The target was a bacterial MIP18 family-like domain-containing protein.

Target sequence: MSDANTPMEGTPLIQPSTTDHPLYDNVVEACRSVYDPEIPVNIQDLGLIYTIKINDENEVKVLMSLTAPGCPVAGEMPGWVADAIEPLAGVKTVDVELVWEPQWGMDMMSDEARLELGFM

Starting antibody Fv, with VH and VL each numbered sequentially: VH: QVQLLESGGKLVKPGGSLRLSCAASGFRFSYKHMIWIRQAPGKGLEWISYINLDGSTTIYADSLMGRFTISRDNAKNSLYLQMNSLRTEDTAVYYCARLNMIPRPPIYNKYAIAHWGQGTLVTVSS VL: DIVMTQSPLSLPVTPGEPASISCRSSQSLVDSNGNNFLEWYLQKPGQSPQLLIYLASNRYSGVPDRFSGSGSGTDFTLKISRVEAEDAGVYYCMQSLEIPFTFGGGTKVEIK

In silico complex, binder last:
């Protein structure tokens, strides 16, 4: 139950996030401002953000996925994530890349997201 | 950081053609909707054209009367405006601009113009 | 097309004093969710426009808190609580409710 209910960031199939970077928490919070248009939960709690890497020059790289590849806005969401992060103080650049491995599933959602959507 | 740099503006005679370019850097160009806006000397701002991510949707101001074509080359991080049958009233500074999504639920796919190029001057005169 | 009307056309202001700029649209800019699709831009002399306010009242990142937007429906206001020399330029409102996006005619703010 704990693994299925815990948000999975930097899973073994994806490079680990730089969670100790000073900007990391601010970048995570920026991702919480971006919502999936079909599931009314922010994309961080949905588990759509797989990796956040931030180097010593404050260049941000994000790997993310989507709930479905056929979503009408599938190509739009990486730009939305970049728009949320770019204006943060200290951020030099942002690159957001869409990935399909591992495939997203409902087990990647946080416990709060599952409760809010009625899956618990 | 985000940069948009227009080029190609020059003096052209009425009836002539001109192609403007906009070089994008500091962001992933293929993930952003793009627009052209112009400003005639001493006048206000006029939106003139829009293009979506892959160029499958383009929209133009009616005032252009089909004379302009917006296009993009995502491999070259470049936006273009092909202007044909130019008229003196097309004299303006032409800006490329990048749309920015407004991240305020429940609003999706709503945009503002957060990033503008420096502009390039097109003068149409005999 | 939605017509946007700004007033005044020119606004001389003493540094440190407030300024107020009005924008009126020919039809309501409110959508079914109650959001007002109105943006404010500043074009400083010799520069490109820059975004100040989106959705009528939200400050864009990096915009000083002396700028505020208000209004709803067809009537909108941009206020500068204490004008500084760097605030000189032409202010434009723009509706973003429907294409074509349309701008007001501009308000030139001059520092006396």
């Amino acid at each position: 139950m704990s693994d299925a209910n815990t948000p999975m960031e930097g899973t073994p199939l994806i490079q680990p996030s730089t969670t100790d970077h000073p900007l990391y928490d601010n970048v995570v919070e920026a991702c919480r401002s971006v919502y999936d248009p079909e599931i009314p939960v922010n994309i961080q709690d949905l588990g759509l953000i797989y990796t956040i890497k931030i180097n010593d020059e404050n260049e941000v790289k994000v790997l993310m996925s989507l709930t479905a590849p056929g979503c009408p806005v599938a190509g739009e969401m990486p730009g939305w994530v970049a728009d949320a992060i770019e204006p943060l103080a200290g951020v030099k650049t942002v690159d957001v890349e869409l990935v399909w491995e591992p495939q997203w599933g409902m087990d990647m959602m946080s416990d709060e997201a599952r409760l809010e959507l009625g899956f618990m | 950081q985000v940069q948009l740099l227009e080029s190609g503006g020059k003096l052209v005679k009425p009836g002539g053609s001109l192609r403007l370019s906009c070089a994008a850097s500091g962001f992933r160009f293929s993930y952003k909707h793009m627009i052209w806006i112009r400003q005639a000397p001493g006048k206000g701002l006029e939106w003139i054209s829009y293009i979506n991510l892959d160029g499958s949707t383009t929209i133009y101001a009616d005032s252009l009367m089909g004379r302009f074509t917006i296009s993009r080359d995502n491999a070259k991080n470049s936006l273009y405006l092909q202007m044909n049958s130019l008229r003196t009233e097309d004299t303006a500074v032409y800006y490329c601009a990048r749309l920015n999504m407004i991240p305020r639920p429940p609003i999706y796919n709503k945009y503002a113009i957060a990033h503008w190029g420096q502009g390039t001057l097109v003068t149409v005169s005999s | 097309d939605i017509v946007m009307t700004q007033s005044p056309l020119s606004l001389p202001v003493t540094p440190g004093e407030p300024a107020s700029i009005s924008c009126r649209s020919s039809q309501s800019l409110v959508d079914s969710n109650g959001n007002n699709f109105l943006e404010w831009y500043l074009q400083k002399p010799g520069q490109s426009p820059q975004l100040l306010i989106y959705l009528a009242s939200n400050r864009y990142s990096g915009v000083p808190d002396r700028f505020s937007g208000s209004g709803s429906g067809t009537d909108f206001t941009l206020k500068i609580s204490r004008v500084e020399a760097e605030d000189a330029g032409v202010y434009y409102c723009m509706q973003s409710l429907e294409i074509p996006f349309t701008f007001g005619g501009g308000t030139k703010v001059e520092i006396k």

All the structures and effects here came from comparing computer predictions, and none was measured.

## Trial 1

We began with VH L99Y+P103H, which was predicted to diminish binding sharply. Both residues sat in CDR-H3 at the fringe of the interface, L99 grazing target D83 and P103 grazing target S33. The variant could not be placed reliably on the target. Larger aromatic side chains may have disturbed the loop, but such faint contacts did little to explain the loss.

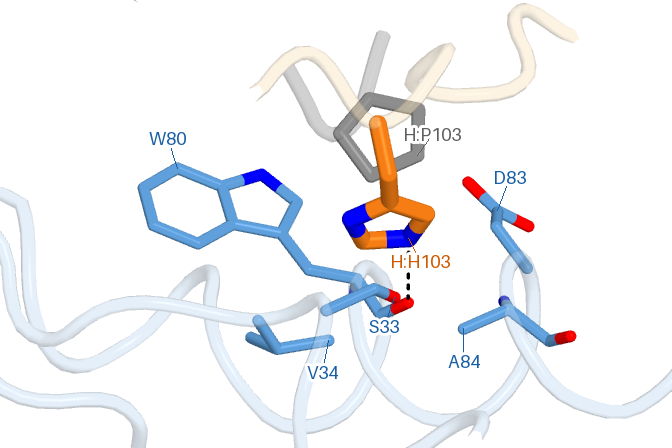
VH P103H near target S33, W80 and D83, with the old side chain in gray, the new one in orange and target residues in blue. In every panel, a dashed line is a polar contact in that particular model; the text counts only contacts that most of the models share.

## Trial 2

VH L53T+N109H was predicted to be harmful. In the parent sequence, L53 of CDR-H2 rested against target G75 and E76, and N109 of CDR-H3 against target W80. Threonine offers less nonpolar surface than leucine, and histidine needs more room than asparagine. Either could have spoiled the fit, though the variant's position was too uncertain to tell.

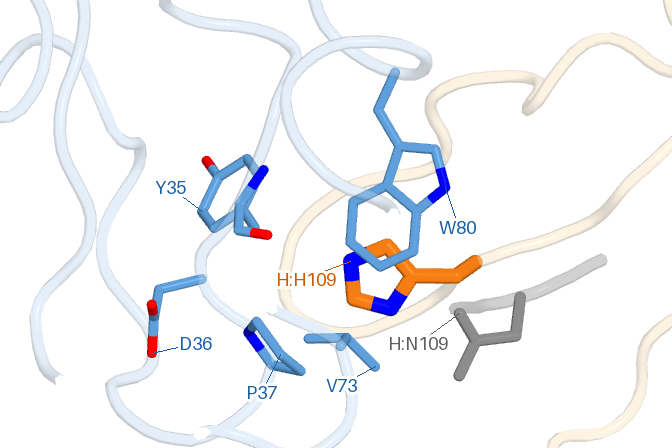
VH N109H, overlaid on the earlier design's pose, near target Y35, P37 and W80.

## Trial 3

Next came VH P105V + VL S61E, a pair predicted to be strongly deleterious. P105 in CDR-H3 had lain against target Y35. S61 in CDR-L2 had touched target P87 and hydrogen-bonded to its backbone. No dependable binding mode emerged. Valine gives up the proline ring, which stacks well on aromatics, while glutamate is probably too long to reproduce serine's close hydrogen bond.

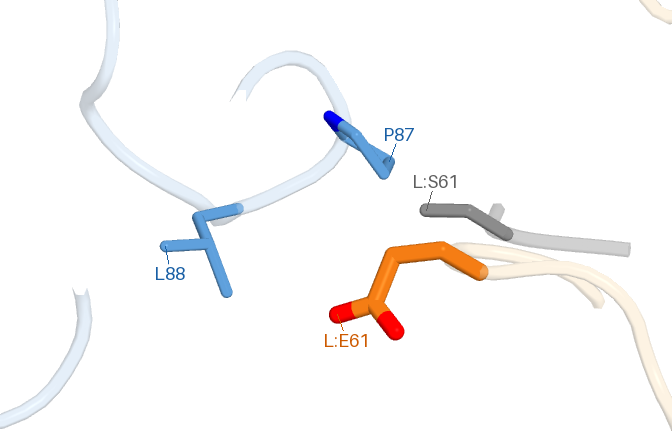
VL S61E beside target P87 and L88.

## Trial 4

For VH F27I+N100R, the prediction was a large drop in binding. F27 in CDR-H1 had only brushed target E86, whereas N100 in CDR-H3 sat against target D83. Arginine beside an aspartate might sound attractive, but VH K32 and R98 already paired with that acid. The model found no convincing arrangement, perhaps because another long cation crowded the site, or because removing phenylalanine unsettled CDR-H1.

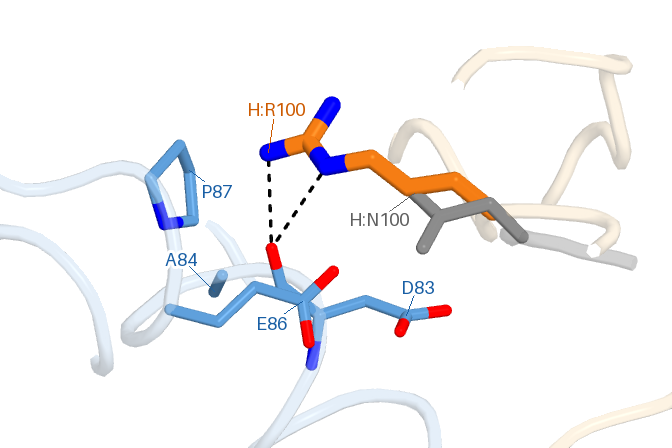
VH N100R near target D83, E86 and P87.

## Trial 5

The single mutation VH Y31F was predicted to be very harmful. This CDR-H1 tyrosine had leaned on target P78, and without its hydroxyl the antibody had no well-defined placement. Phenylalanine keeps the ring, so that contact did not explain the result. We could only infer that the hydroxyl mattered in some way.

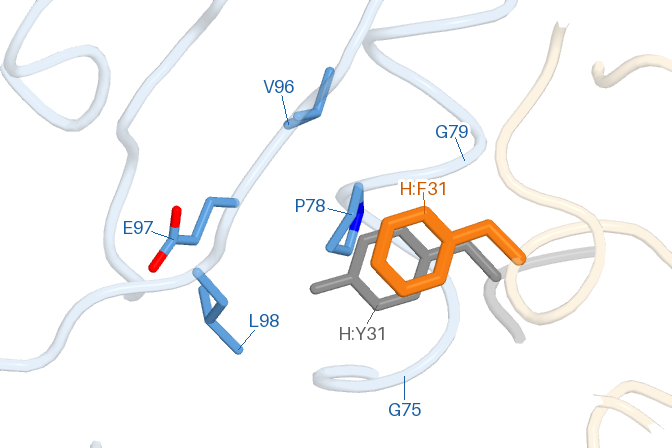
VH Y31F near target P78, G79 and V96.

## Trial 6

VH L53F+P103R was predicted to diminish binding greatly. It put a rigid aromatic ring where leucine had met target G75 and E76, and a long cation where proline had skimmed target S33. The resulting complex was too uncertain to read. The helical surface at G75 may favor leucine's shape, but we could not separate the two mutations.

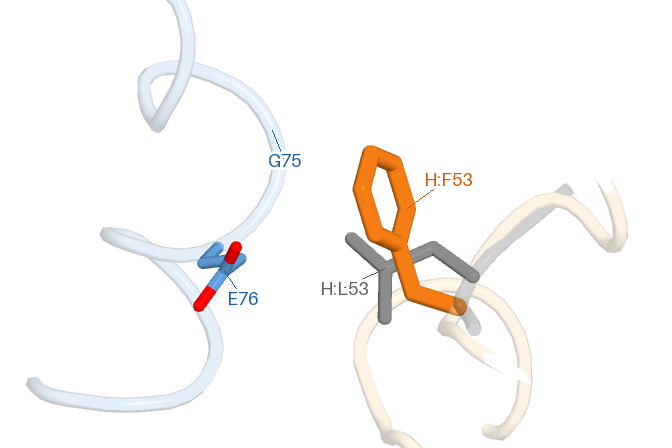
VH L53F facing target G75 and E76.

## Trial 7

We then tried VH Y31W+Y111K, which was predicted to be highly deleterious. Y31 had covered target P78, and Y111 in CDR-H3 had hydrogen-bonded to target E76 and W80. Again, no trustworthy pose appeared. Tryptophan, like phenylalanine, lacks the hydroxyl at position 31. Lysine could pair with glutamate, but cannot both donate and accept hydrogen bonds as tyrosine does.

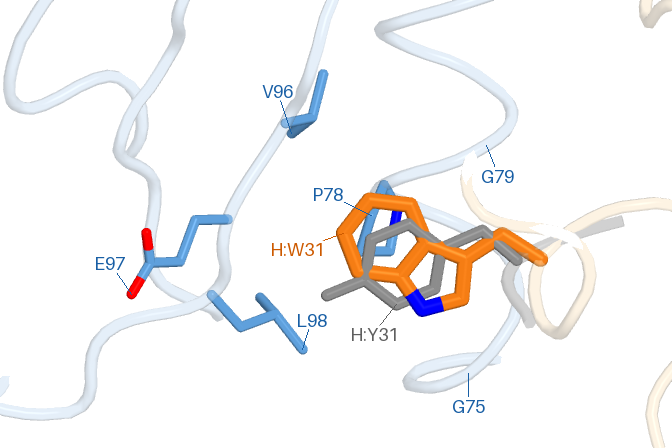
VH Y31W near target P78, G79 and V96.

## Trial 8

Three CDR-H3 mutations, VH M101H+R104G+Y108L, were together predicted to boost binding. Histidine preserved what methionine had done, lying against target W80 while its backbone hydrogen-bonded to target D83. R104 had made no lasting contact, but G104 formed a main-chain hydrogen bond with the backbone of target S33. L108 gave up tyrosine's contact with target Y35.

Elsewhere, VH Y31 gained contact with target G79 and a hydrogen bond to the backbone of target V96, and VH H115 hydrogen-bonded to target E86. Glycine's flexibility may have let the loop settle closer, though no mutation could be credited alone. This variant became the parent sequence.

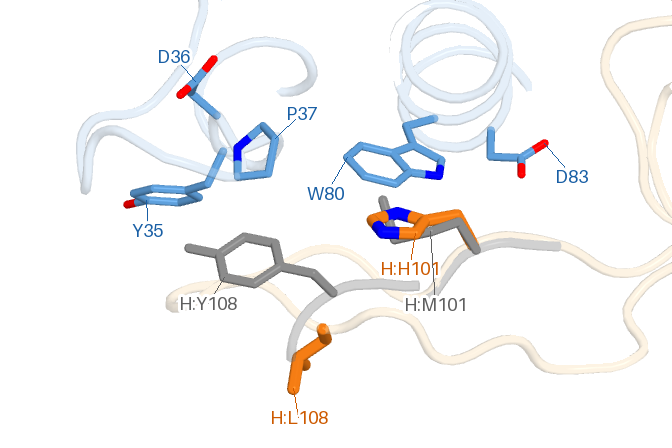
VH M101H and Y108L near target Y35, P37, W80 and D83.

## Trial 9

VH K32R + VL S96N was predicted to be beneficial. K32 in CDR-H1 had formed a salt bridge with target D83 and a hydrogen bond to the backbone of target G79. Arginine lost that hydrogen bond, but lay against D83 and bridged to both D83 and E86. Its broad guanidinium group plausibly suited these acids, a helical turn apart.

VL position 96, in CDR-L3, made no stable contact before or after, and VH Y31 lost its recent contacts with target G79 and V96. Arginine was the likelier contributor, but was never tested alone. Both mutations were carried forward.

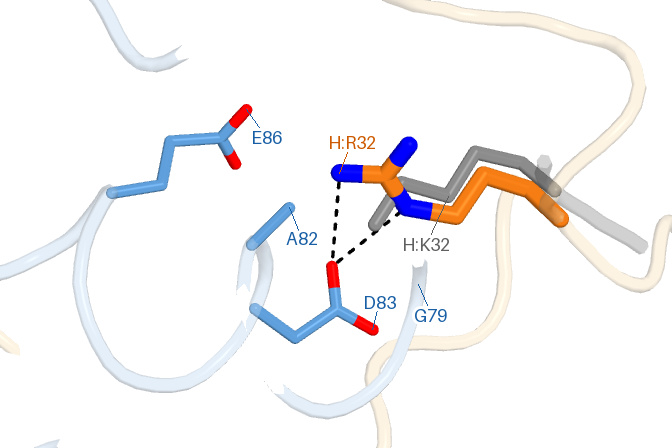
VH K32R near target G79, D83 and E86.

## Trial 10

With VH L53D+H101F, binding was predicted to fall steeply. F101 kept the contact with target W80 and the backbone hydrogen bond to target D83, and now also pressed against D83. D53, however, put a negative charge beside target E76, where leucine had fitted. VH Y111 lost its hydrogen bond to E76, and VH R32 lost its salt bridge to target E86. Charge repulsion was a plausible cause, although phenylalanine may have contributed.

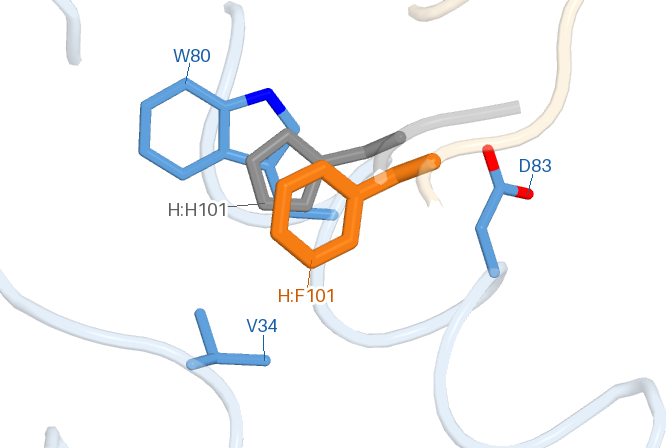
VH H101F near target V34, W80 and D83.

## Trial 11

VH H101L+Y111R was predicted to be severely harmful. The parent sequence had set a ring against target W80 at position 101, and Y111 had hydrogen-bonded to target E76 and W80. The variant yielded no credible pose. Since methionine had also served at 101, a ring did not seem essential there. Both cations tried at 111 had accompanied large losses, hinting that charge could not replace tyrosine, though neither was tested alone.

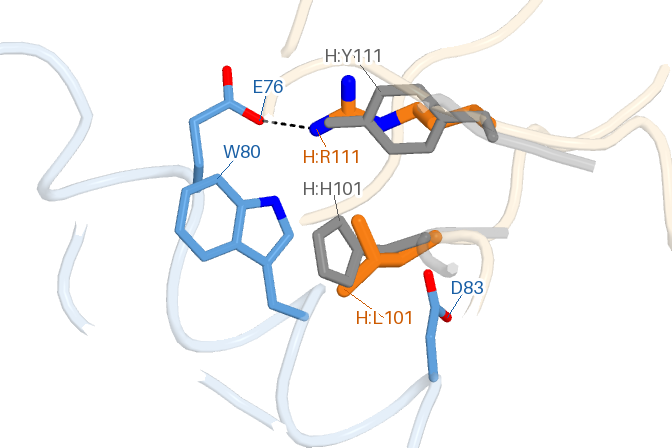
VH H101L and Y111R near target E76, W80 and D83.

## Trial 12

The combination VH R98K+P103R + VL Y60P was predicted to diminish binding substantially. K98 in CDR-H3 retained the salt bridges to target D83 and E86. R103 kept proline's contact with target S33, added a hydrogen bond to it and reached target A84. In CDR-L2, P60 lost tyrosine's light touch on target P87.

These contacts did not account for so large a loss. Lysine may have paired less well than arginine, or removing one proline and introducing another may have distorted the loops.

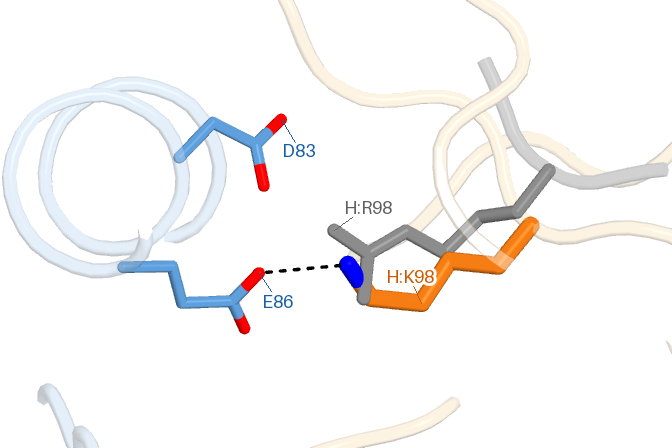
VH R98K beside target D83 and E86.

## Trial 13

On its own, VH P106G was predicted to be helpful. Neither proline nor glycine held a contact with the target at this CDR-H3 position, but nearby VH L108 came to rest against target P37. Exchanging the most constrained residue for the most flexible probably let the loop adjust, so the benefit appeared indirect. The mutation joined the parent sequence.

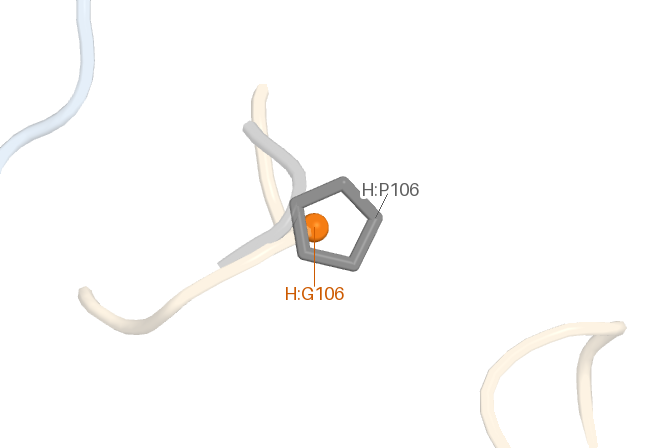
VH P106G, with no target residue close enough to be drawn.

## Trial 14

VL Y60F was predicted to be neutral. The CDR-L2 tyrosine by now lay against target P87, and phenylalanine did the same. The ring apparently supplied the contact, with little help from the hydroxyl. The parent sequence kept its tyrosine.

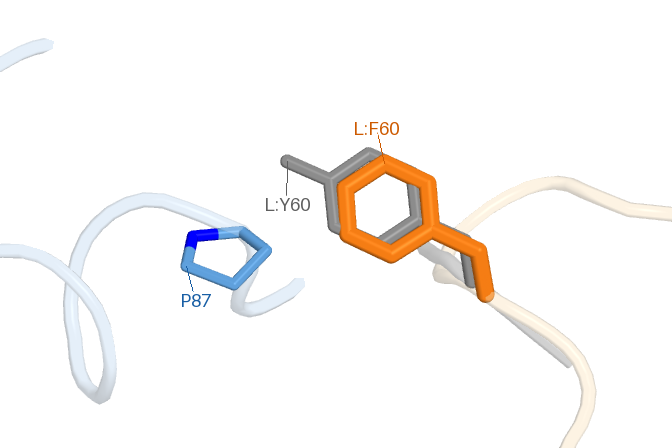
VL Y60F against target P87.

## What the predictions favored

The best design came from trial 13 and carried VH K32R+M101H+R104G+P106G+Y108L + VL S96N. It was predicted to bind far better than the starting antibody, with moderate confidence in the modelled interface.

Final sequence: VH: QVQLLESGGKLVKPGGSLRLSCAASGFRFSYRHMIWIRQAPGKGLEWISYINLDGSTTIYADSLMGRFTISRDNAKNSLYLQMNSLRTEDTAVYYCARLNHIPGPGILNKYAIAHWGQGTLVTVSS VL: DIVMTQSPLSLPVTPGEPASISCRSSQSLVDSNGNNFLEWYLQKPGQSPQLLIYLASNRYSGVPDRFSGSGSGTDFTLKISRVEAEDAGVYYCMQNLEIPFTFGGGTKVEIK

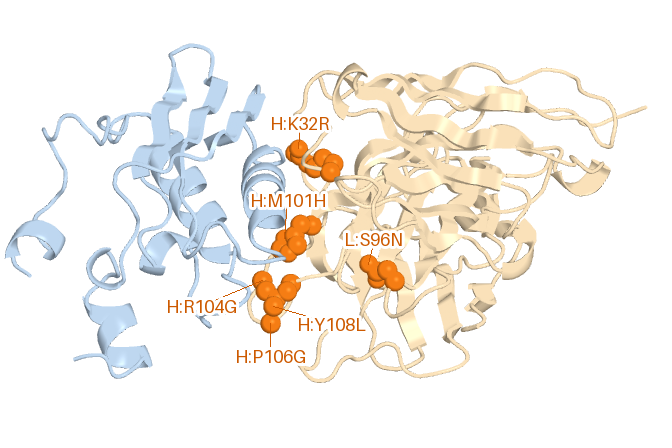
The whole final complex, with the target in pale blue, the antibody in pale orange and side chains that differ from the start as orange spheres.

The predictions favored a binder that met the target's acids with well-placed arginines: VH R32 and R98 at D83 and E86, and VH R28 at D95. Target E76 took a hydrogen bond from VH H33 and nonpolar contact from VH L53, while compact VH N100 fitted against target D83.

Around target W80, they favored histidine at VH 101, leucine at VH 108 and a hydrogen-bonding tyrosine at VH 111. Rings met rings at the edges, with VH Y31 on target P78, VH P105 on target Y35 and either tyrosine or phenylalanine at VL 60 on target P87. A small serine at VL 61 reached the backbone of that same proline. Glycines at VH 104 and 106 seemed to help CDR-H3 approach target S33 and P37.

The clearest thing to avoid was losing the hydroxyl of VH Y31. With less certainty, because the mutations came in combinations, the predictions also disfavored replacing VH L53, especially with an acid facing target E76, removing VH P103, and adding positive charge at VH 100 or 111. Even on this acidic surface, cations were favored only in particular places.